# Redesigning a nanobody against an arthropod alpha-actinin-like protein, one step at a time

The target is an alpha-actinin-like protein from Arthropoda, possibly a single domain of it.

Target sequence: MGELRGLKALEAWSRKATDGYKGVKVCNLTTSWRDGLAFCALIHHFRPDLIEFDSLTKENALFNNQLAFSVAAKHLGVTALLDAEDMVTCAEPDLWSVATYLSQFYEVFEGSKHRTTTTDKPSTQPSNH

Starting nanobody, numbered sequentially along the chain: DVQLQESGGGSVQAGGSLTLSCTASGLRSRDNAMGWYRQAPGKERELIATIYDGVGTNYKDSVQGRFIITRDNTGDNTKSTVTLQMNRLKPEDTAVYYCNTKELGTGRRTWGQGTRVTVSS

The predicted pose of the binder on its target:
């Protein structure tokens, strides 16, 4: 019950943060994130210096995910728990893996507003594949 | 300050090739996006190719498969050379081509002076 409510809050937060980005519509914590545009939009919303969003296309999904994961790790301290090739090749990314990854962004960008109890699965190891 | 020097522009017949070069100096780090923009007469400047250090390359659809951006970071972290190999050129590729850097972390941009490319039928 609390985990579901935390997941819905994380989805709503990320949808709001990415609202207005061309080609981005966050409807879930799985397939909406496959092409990497939503990750790039999320980063750009808070740190527009890190992403050239207007140059990105959904068709270059591998690059989009690689860019997001690399930039987030290097500049935001967000551990790259997801693999860019897995995001592109998997028809439905693992819900808990995506949620755990996104909760790191929530902590970095909103840390003083909300506790980080929305996803507490131990997924900080290479098992995020 | 960052300085960019472009070279390699010129005239070529359709179907031909050109290689543009951009030498950057005064970079604060390799943590940047470098790329090529172009501006045709009467048009807005458009981003056509980007390379991020340690990540990869991205291309506008109109040049995908014909243009190849590469980066050489030989030497220290304050210098970089980016090239744009342009193959199977078309008259619509006629433009002034500008090198650009965007420093990640600050968003600071530096533009080159531009190099003209003319592709004749």

Every structure and every outcome here was computed, not measured, so real experiments might show different effects on binding.

## Step 1: K102->F + L104->M + R109->K

All three substitutions fell in the binder's CDR3. K102 used its side chain to hydrogen-bond the backbone of the target's P48, and it also packed on the target's D49 and E52, with a salt bridge to E52. L104 packed on the target's L50, a helix residue. R109 made a second salt bridge to E52.

Together, the three were predicted to strengthen binding plainly, and they became the working design. F102 now lay against the target's D49, L50, I51 and E52, while K109 kept the salt bridge to E52. M104 made only light contact. A likely reason is that an aromatic ring suits the nonpolar L50 and I51 better than a charged chain does, though the step can't separate the three changes.

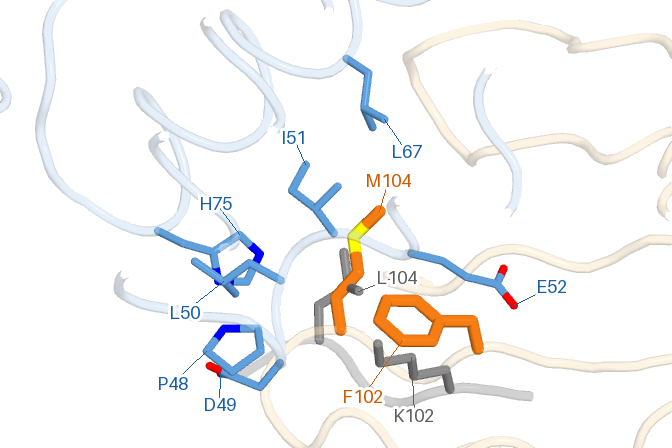
K102->F and L104->M beside the target's P48, D49, L50, I51, E52, L67 and H75, with old side chains in gray, new ones in orange and the target in blue. Each close-up shows one of several predicted models, with close polar atoms joined by dashes; the discussion ignores those that don't recur across predictions.

## Step 2: G56->P + G105->A

This step paired a CDR2 position with a CDR3 position. G56 was only brushing the target's F63. G105 held a hydrogen bond from its own backbone to the backbone of the target's D49.

The pair was predicted to weaken binding by a large margin, and the working design stayed as it was. The model gave no reliable placement for the variant, so its contacts can't be read. Proline restricts the backbone and alanine adds a side chain where glycine had none; either might have disturbed the fit, but the step doesn't say which.

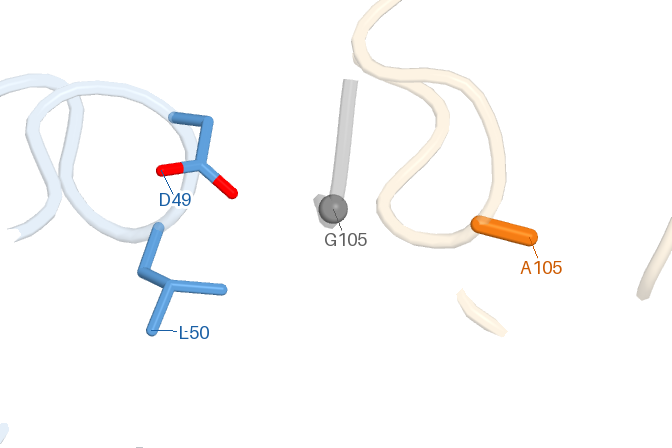
G105->A near the target's D49 and L50, with the variant laid onto the earlier design's pose.

## Step 3: N58->T

N58, in CDR2, did three things: its side chain hydrogen-bonded the backbone of the target's S55, it hydrogen-bonded the target's N60, and it packed on the target's F63.

On its own, this substitution was predicted to weaken binding, so N58 stayed. T58 kept the bond to N60 and the packing on F63 but lost the bond to S55. Threonine is shorter and has no amide group, which probably explains the missing bond and perhaps the weaker prediction.

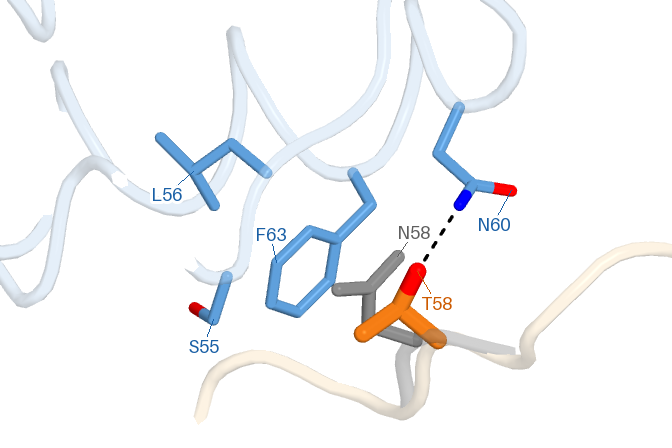
N58->T beside the target's S55, L56, N60 and F63.

## Step 4: G56->Y

Back to position 56 in CDR2, where glycine, with no side chain to offer, barely reached the target's F63.

Binding was predicted to strengthen, and Y56 joined the working design. The new ring packed on the target's F63 and Q66, both on helices. Its neighbors shifted too: T50 now packed on F63, Y52 gained the target's V71, and M104 packed on L50. The binder's V55 gave up its contacts with F63, Q66 and L67. The gain probably came from a large aromatic side chain covering a surface that glycine had left open.

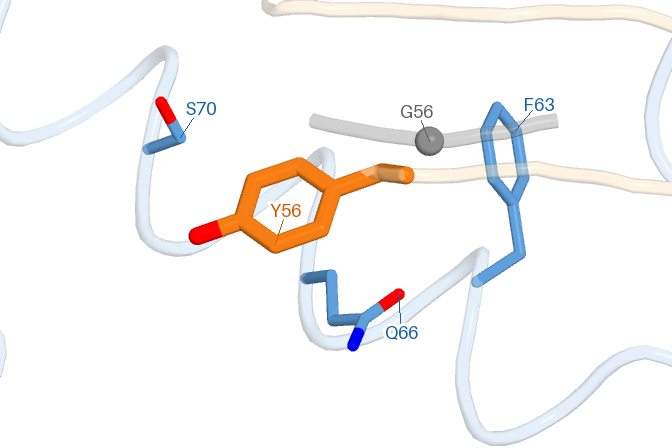
G56->Y beside the target's F63, Q66 and S70.

## Step 5: F102->L

This substitution tested the CDR3 phenylalanine from the first step, which was packing on the target's D49, L50, I51 and E52. Leucine is also nonpolar, but smaller and not aromatic.

The change was predicted to weaken binding by a large margin, and F102 stayed. No dependable pose came out for the variant. Since this was a single change, the loss belongs to position 102, and it suggests that being nonpolar is not enough there: the ring's size or aromatic character seems to matter.

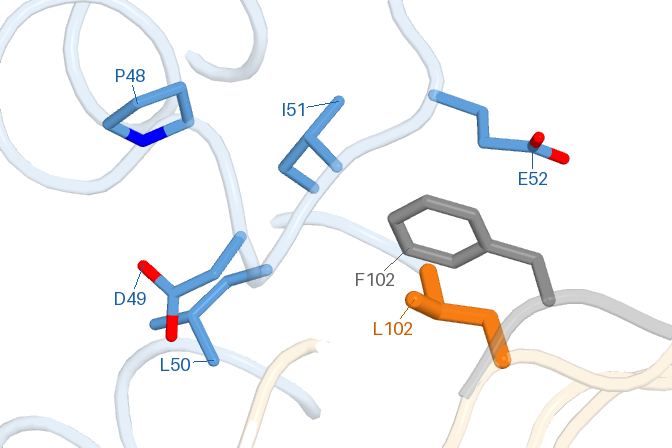
F102->L near the target's P48, D49, L50, I51 and E52.

## Step 6: M104->L

M104, also in CDR3, was by now packing on the target's L50, V71 and H75. This substitution returned the leucine of the starting design.

It was predicted to weaken binding, though not drastically, and M104 was kept. The modelled leucine touched the same three target residues, so the contacts don't explain the difference.

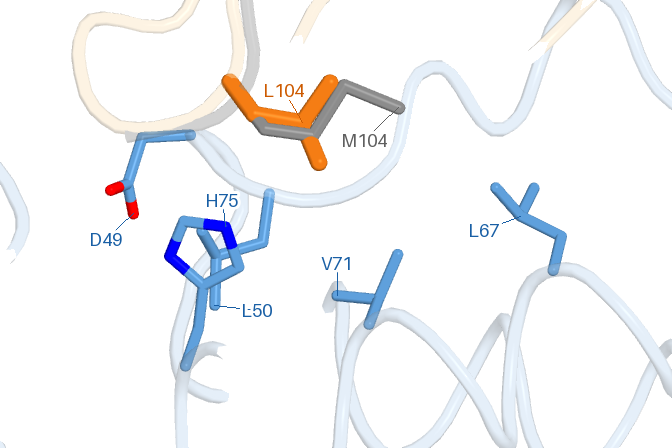
M104->L beside the target's D49, L50, L67, V71 and H75.

## Step 7: Y52->V + G107->K

Y52, in CDR2, packed on the target's F63, L67 and V71. G107, in CDR3, made a backbone-to-backbone hydrogen bond with the target's D49.

The combination was predicted to weaken binding severely, and neither change was carried forward. The variant's position on the target was too uncertain to interpret. Valine offers much less surface than tyrosine for those three residues, which may have contributed, but the lysine at 107 arrived in the same step.

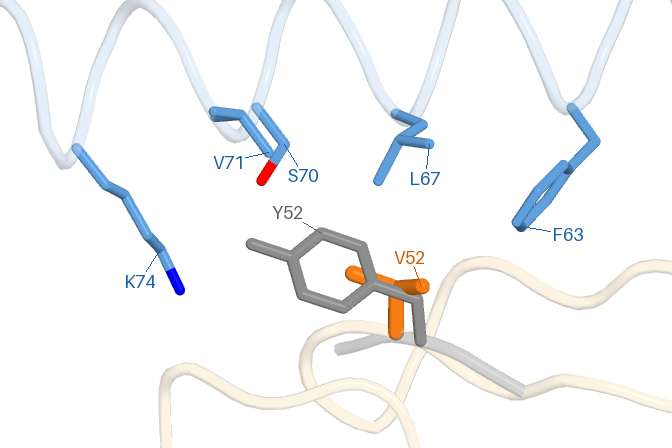
Y52->V near the target's F63, L67, S70, V71 and K74.

## Step 8: Y52->N + Y56->F + T106->Y

Two CDR2 tyrosines changed here, along with a CDR3 threonine. Y52 packed on the target's F63, L67 and V71, and Y56 on F63 and Q66. T106 was just grazing the target's D49.

Again the prediction was much weaker binding, and the working design stood. The model could not place this variant with confidence. Asparagine at 52 replaces a large ring with a small polar group facing mostly nonpolar residues, a plausible source of trouble. Phenylalanine at 56 is a milder change, but its own effect remains unknown.

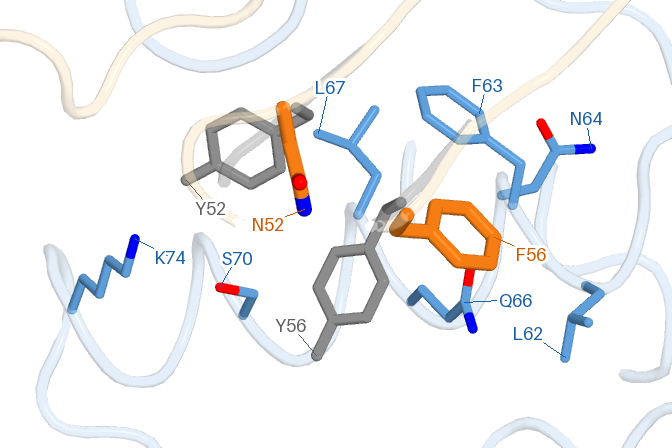
Y52->N and Y56->F near the target's L62, F63, N64, Q66, L67, S70 and K74, with the variant laid onto the earlier design's pose.

## Step 9: Y56->H + Y59->H + M104->H

Three histidines went in at once. Y56 packed on the target's F63 and Q66, Y59 came close to the target's N60 without much contact, and M104 packed on L50, V71 and H75.

Binding was predicted to weaken by a large margin, so none of the three was kept. This time there was a pose to examine, and the binder had shifted in it. H56 did well locally, packing on the target's F63, Q66, L67 and S70 and hydrogen-bonding S70. Elsewhere, H59 had no lasting contact, and H104 left its nonpolar neighbors for a light touch on the target's R47 and D49. D31 lost its salt bridge to K74, and T50 and Y52 lost F63. One inference is that local gains at 56 could not make up for contacts lost across the rest of the interface.

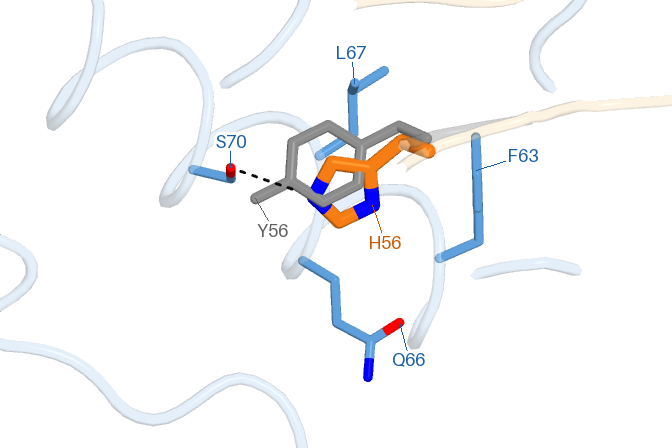
Y56->H beside the target's F63, Q66, L67 and S70, with the old binder laid onto the new pose.

## Step 10: D31->Y + E103->T + K109->R

D31, in CDR1, formed a salt bridge with the target's K74 and also hydrogen-bonded and packed on H75. E103 lay near the target's D49 with little contact. K109 packed on E52 and formed a salt bridge with it; arginine there was the starting residue.

The trio was predicted to weaken binding greatly, and the working design was unchanged. No trustworthy pose emerged. Tyrosine at 31 removes the negative charge that paired with K74, a likely cost, although two other changes came with it.

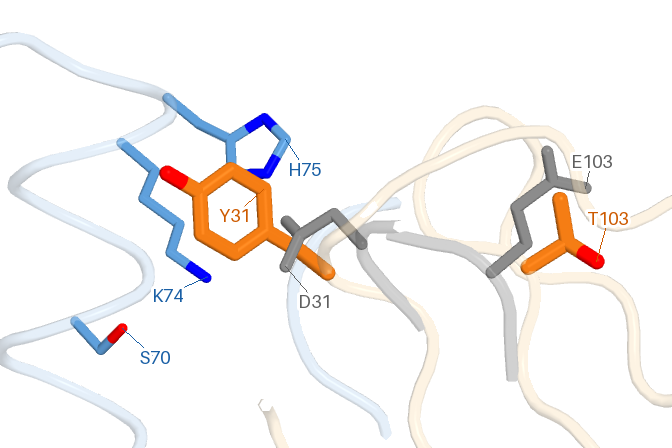
D31->Y and E103->T near the target's S70, K74 and H75, with the variant laid onto the earlier design's pose.

## Step 11: F102->Q

Position 102 again, alone. The phenylalanine still packed on the target's D49, L50, I51 and E52, and glutamine would put a polar, flexible chain in its place.

The predicted loss of binding was large, and F102 stayed. As with leucine, the model found no convincing pose. Glutamine lacks the ring and is polar as well, so it is probably a poor partner for L50 and I51.

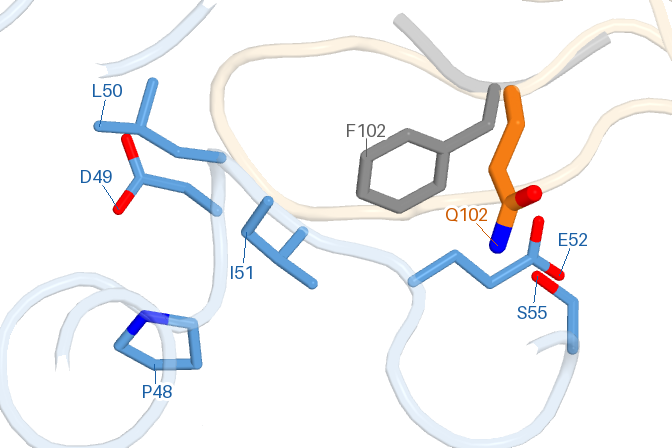
F102->Q near the target's P48, D49, L50, I51, E52 and S55, with the variant laid onto the earlier design's pose.

## Step 12: Y52->H + Y56->L

Both CDR2 tyrosines changed. Y52 was covering the target's F63, L67 and V71, and Y56 was covering F63 and Q66.

The pair was predicted to weaken binding by a wide margin and was not kept. H52 still packed on F63 and L67 but no longer on V71, while L56 held F63 and Q66 and added L67. Further off, T50 lost F63, M104 lost V71, and G107 lost its backbone bond to D49. Replacing two large tyrosines with smaller side chains may have loosened the surrounding contacts, but the step can't divide the blame.

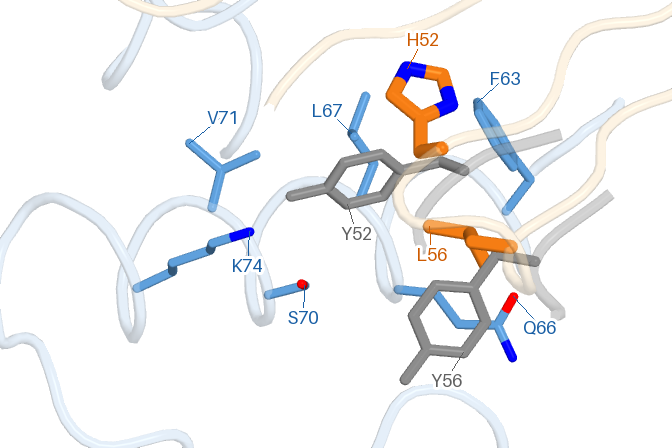
Y52->H and Y56->L beside the target's F63, Q66, L67, S70, V71 and K74.

## Step 13: M104->K + G107->M

M104 packed on the target's L50, V71 and H75; G107 bonded, backbone to backbone, with D49.

Binding was predicted to weaken sharply, and both original residues remained. The variant's pose was not reliable. A positive charge at 104 would sit poorly against L50 and V71, which is a reasonable suspicion and no more, since G107 changed too.

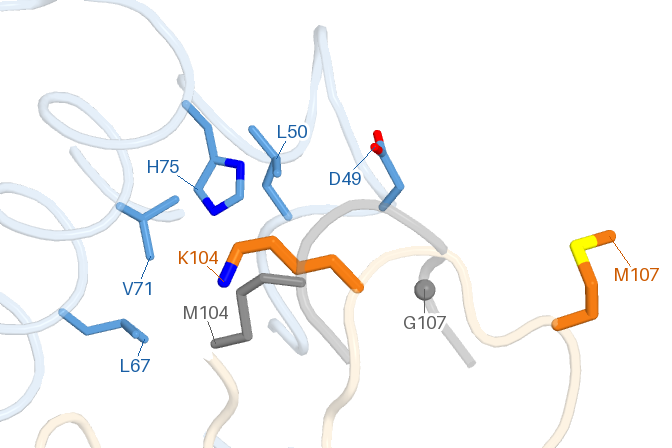
M104->K and G107->M near the target's D49, L50, L67, V71 and H75, with the variant laid onto the earlier design's pose.

## Step 14: D53->Q + Y56->L + N58->Y

All three positions are in CDR2. D53 formed a salt bridge with the target's K74, Y56 packed on F63 and Q66, and N58 hydrogen-bonded N60 while packing on N60 and F63.

A large predicted loss of binding followed, and the working design held. The model offered no settled pose. Glutamine is uncharged, so the salt bridge to K74 could not survive; how much that mattered, next to the other two changes, is unknown.

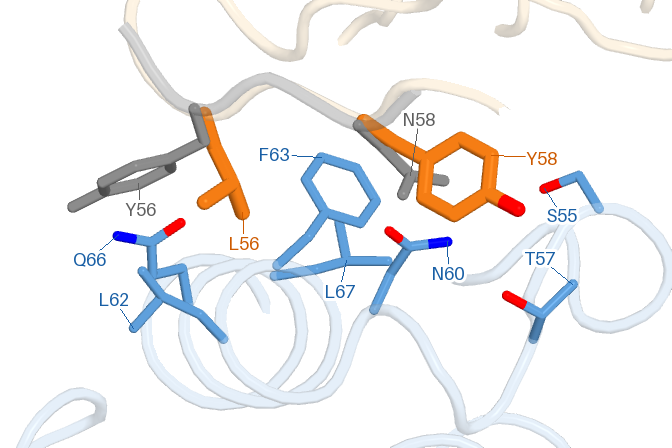
N58->Y and Y56->L near the target's S55, T57, N60, L62, F63, Q66 and L67, with the variant laid onto the earlier design's pose.

## Step 15: N58->D

N58 changed alone, to a side chain of nearly the same size but with a negative charge. The asparagine was hydrogen-bonding the target's N60 and packing on N60 and F63.

The substitution was predicted to weaken binding, and N58 was retained. D58 showed the same contacts as before, so they offer no explanation.

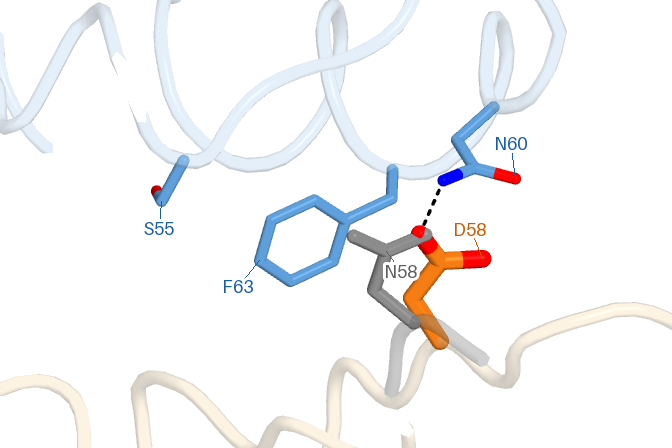
N58->D beside the target's S55, N60 and F63.

## Step 16: N58->T + N100->D

Threonine returned at 58, this time with a CDR3 change. N58 had the contacts just described, and N100 sat close to the target's E52 without really engaging it.

The pair was predicted to strengthen binding, and both substitutions entered the working design. T58 kept the bond to N60 and the packing on N60 and F63. D100 placed a negative charge near the negative E52, which would not normally be expected to help. The contacts therefore don't account for the gain. One difference from the earlier threonine trial is that N58 no longer had a bond to S55 to lose.

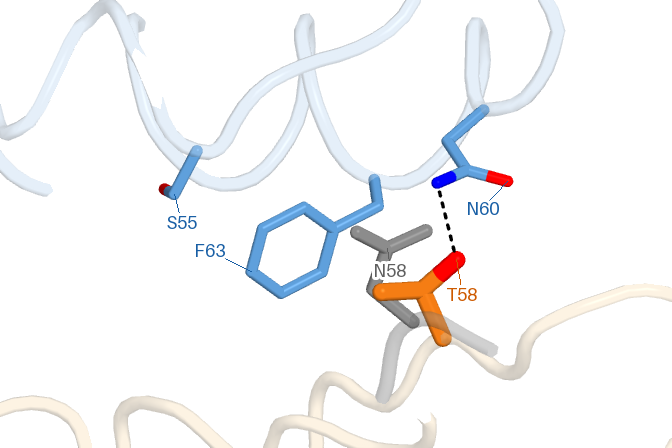
N58->T beside the target's S55, N60 and F63.

## Step 17: F102->Y + M104->I + G105->F

Three CDR3 positions changed. F102 packed on the target's D49, L50, I51 and E52, M104 on L50, V71 and H75, and G105 kept its backbone bond to D49.

The set was predicted to weaken binding by a large margin and was not adopted. No firm pose was found. Phenylalanine at 105 puts a bulky ring where there was no side chain, which may have crowded the loop, but the three effects can't be separated.

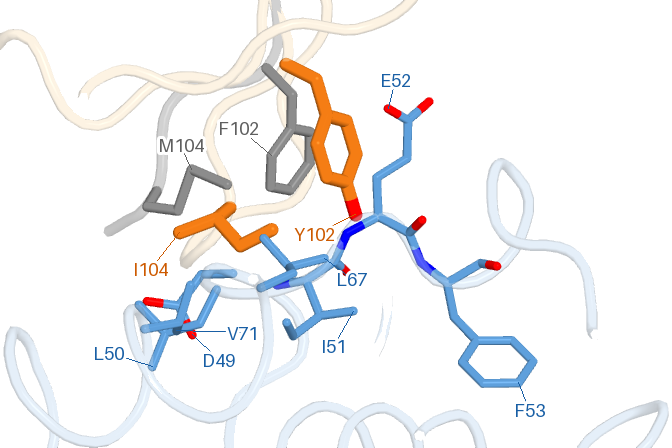
F102->Y and M104->I near the target's D49, L50, I51, E52, F53, L67 and V71, with the variant laid onto the earlier design's pose.

## The design that came out on top

The best design overall was the one from step 16, carrying K102->F, L104->M, R109->K, G56->Y, N58->T and N100->D. It was predicted to bind far more strongly than the starting nanobody, with a confidently modelled interface.

Final design: DVQLQESGGGSVQAGGSLTLSCTASGLRSRDNAMGWYRQAPGKERELIATIYDGVYTTYKDSVQGRFIITRDNTGDNTKSTVTLQMNRLKPEDTAVYYCDTFEMGTGRKTWGQGTRVTVSS

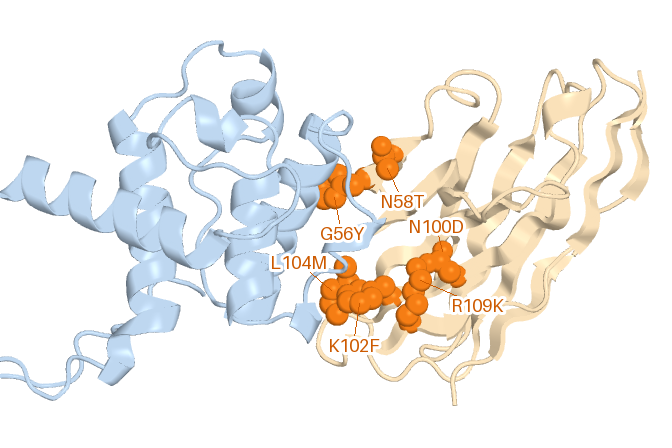
The whole final complex, with the target in pale blue, the binder in pale orange and the side chains that differ from the start as orange spheres.

## What this target wants from a binder

The predictions favor a phenylalanine at 102, against the target's D49 to E52 stretch. This is the clearest lesson, because leucine and glutamine each failed there alone. Tyrosine also failed, but in company.

Next comes the helical surface around the target's F63, Q66, L67 and V71. A large aromatic at 56 was favored over glycine in a clean test. Tyrosine at 52 packs on the same patch, and every step that replaced it fared much worse, though always with other changes. At 104, methionine was favored over leucine, while histidine, lysine and isoleucine appeared only in losing combinations.

Charge matters at the edges. The binder's D31 and D53 pair with the target's K74, and K109 pairs with E52, so keeping those charges is sensible, although none was tested alone. The same caution applies to the glycines at 105 and 107, whose backbones bond with D49: side chains added there appeared only in steps that lost badly.

Position 58 depends on its surroundings. Threonine lost alone in an earlier background, then was part of a gain alongside D100; aspartate lost alone. The predictions favor T58 and D100 as a pair, without showing which one helps.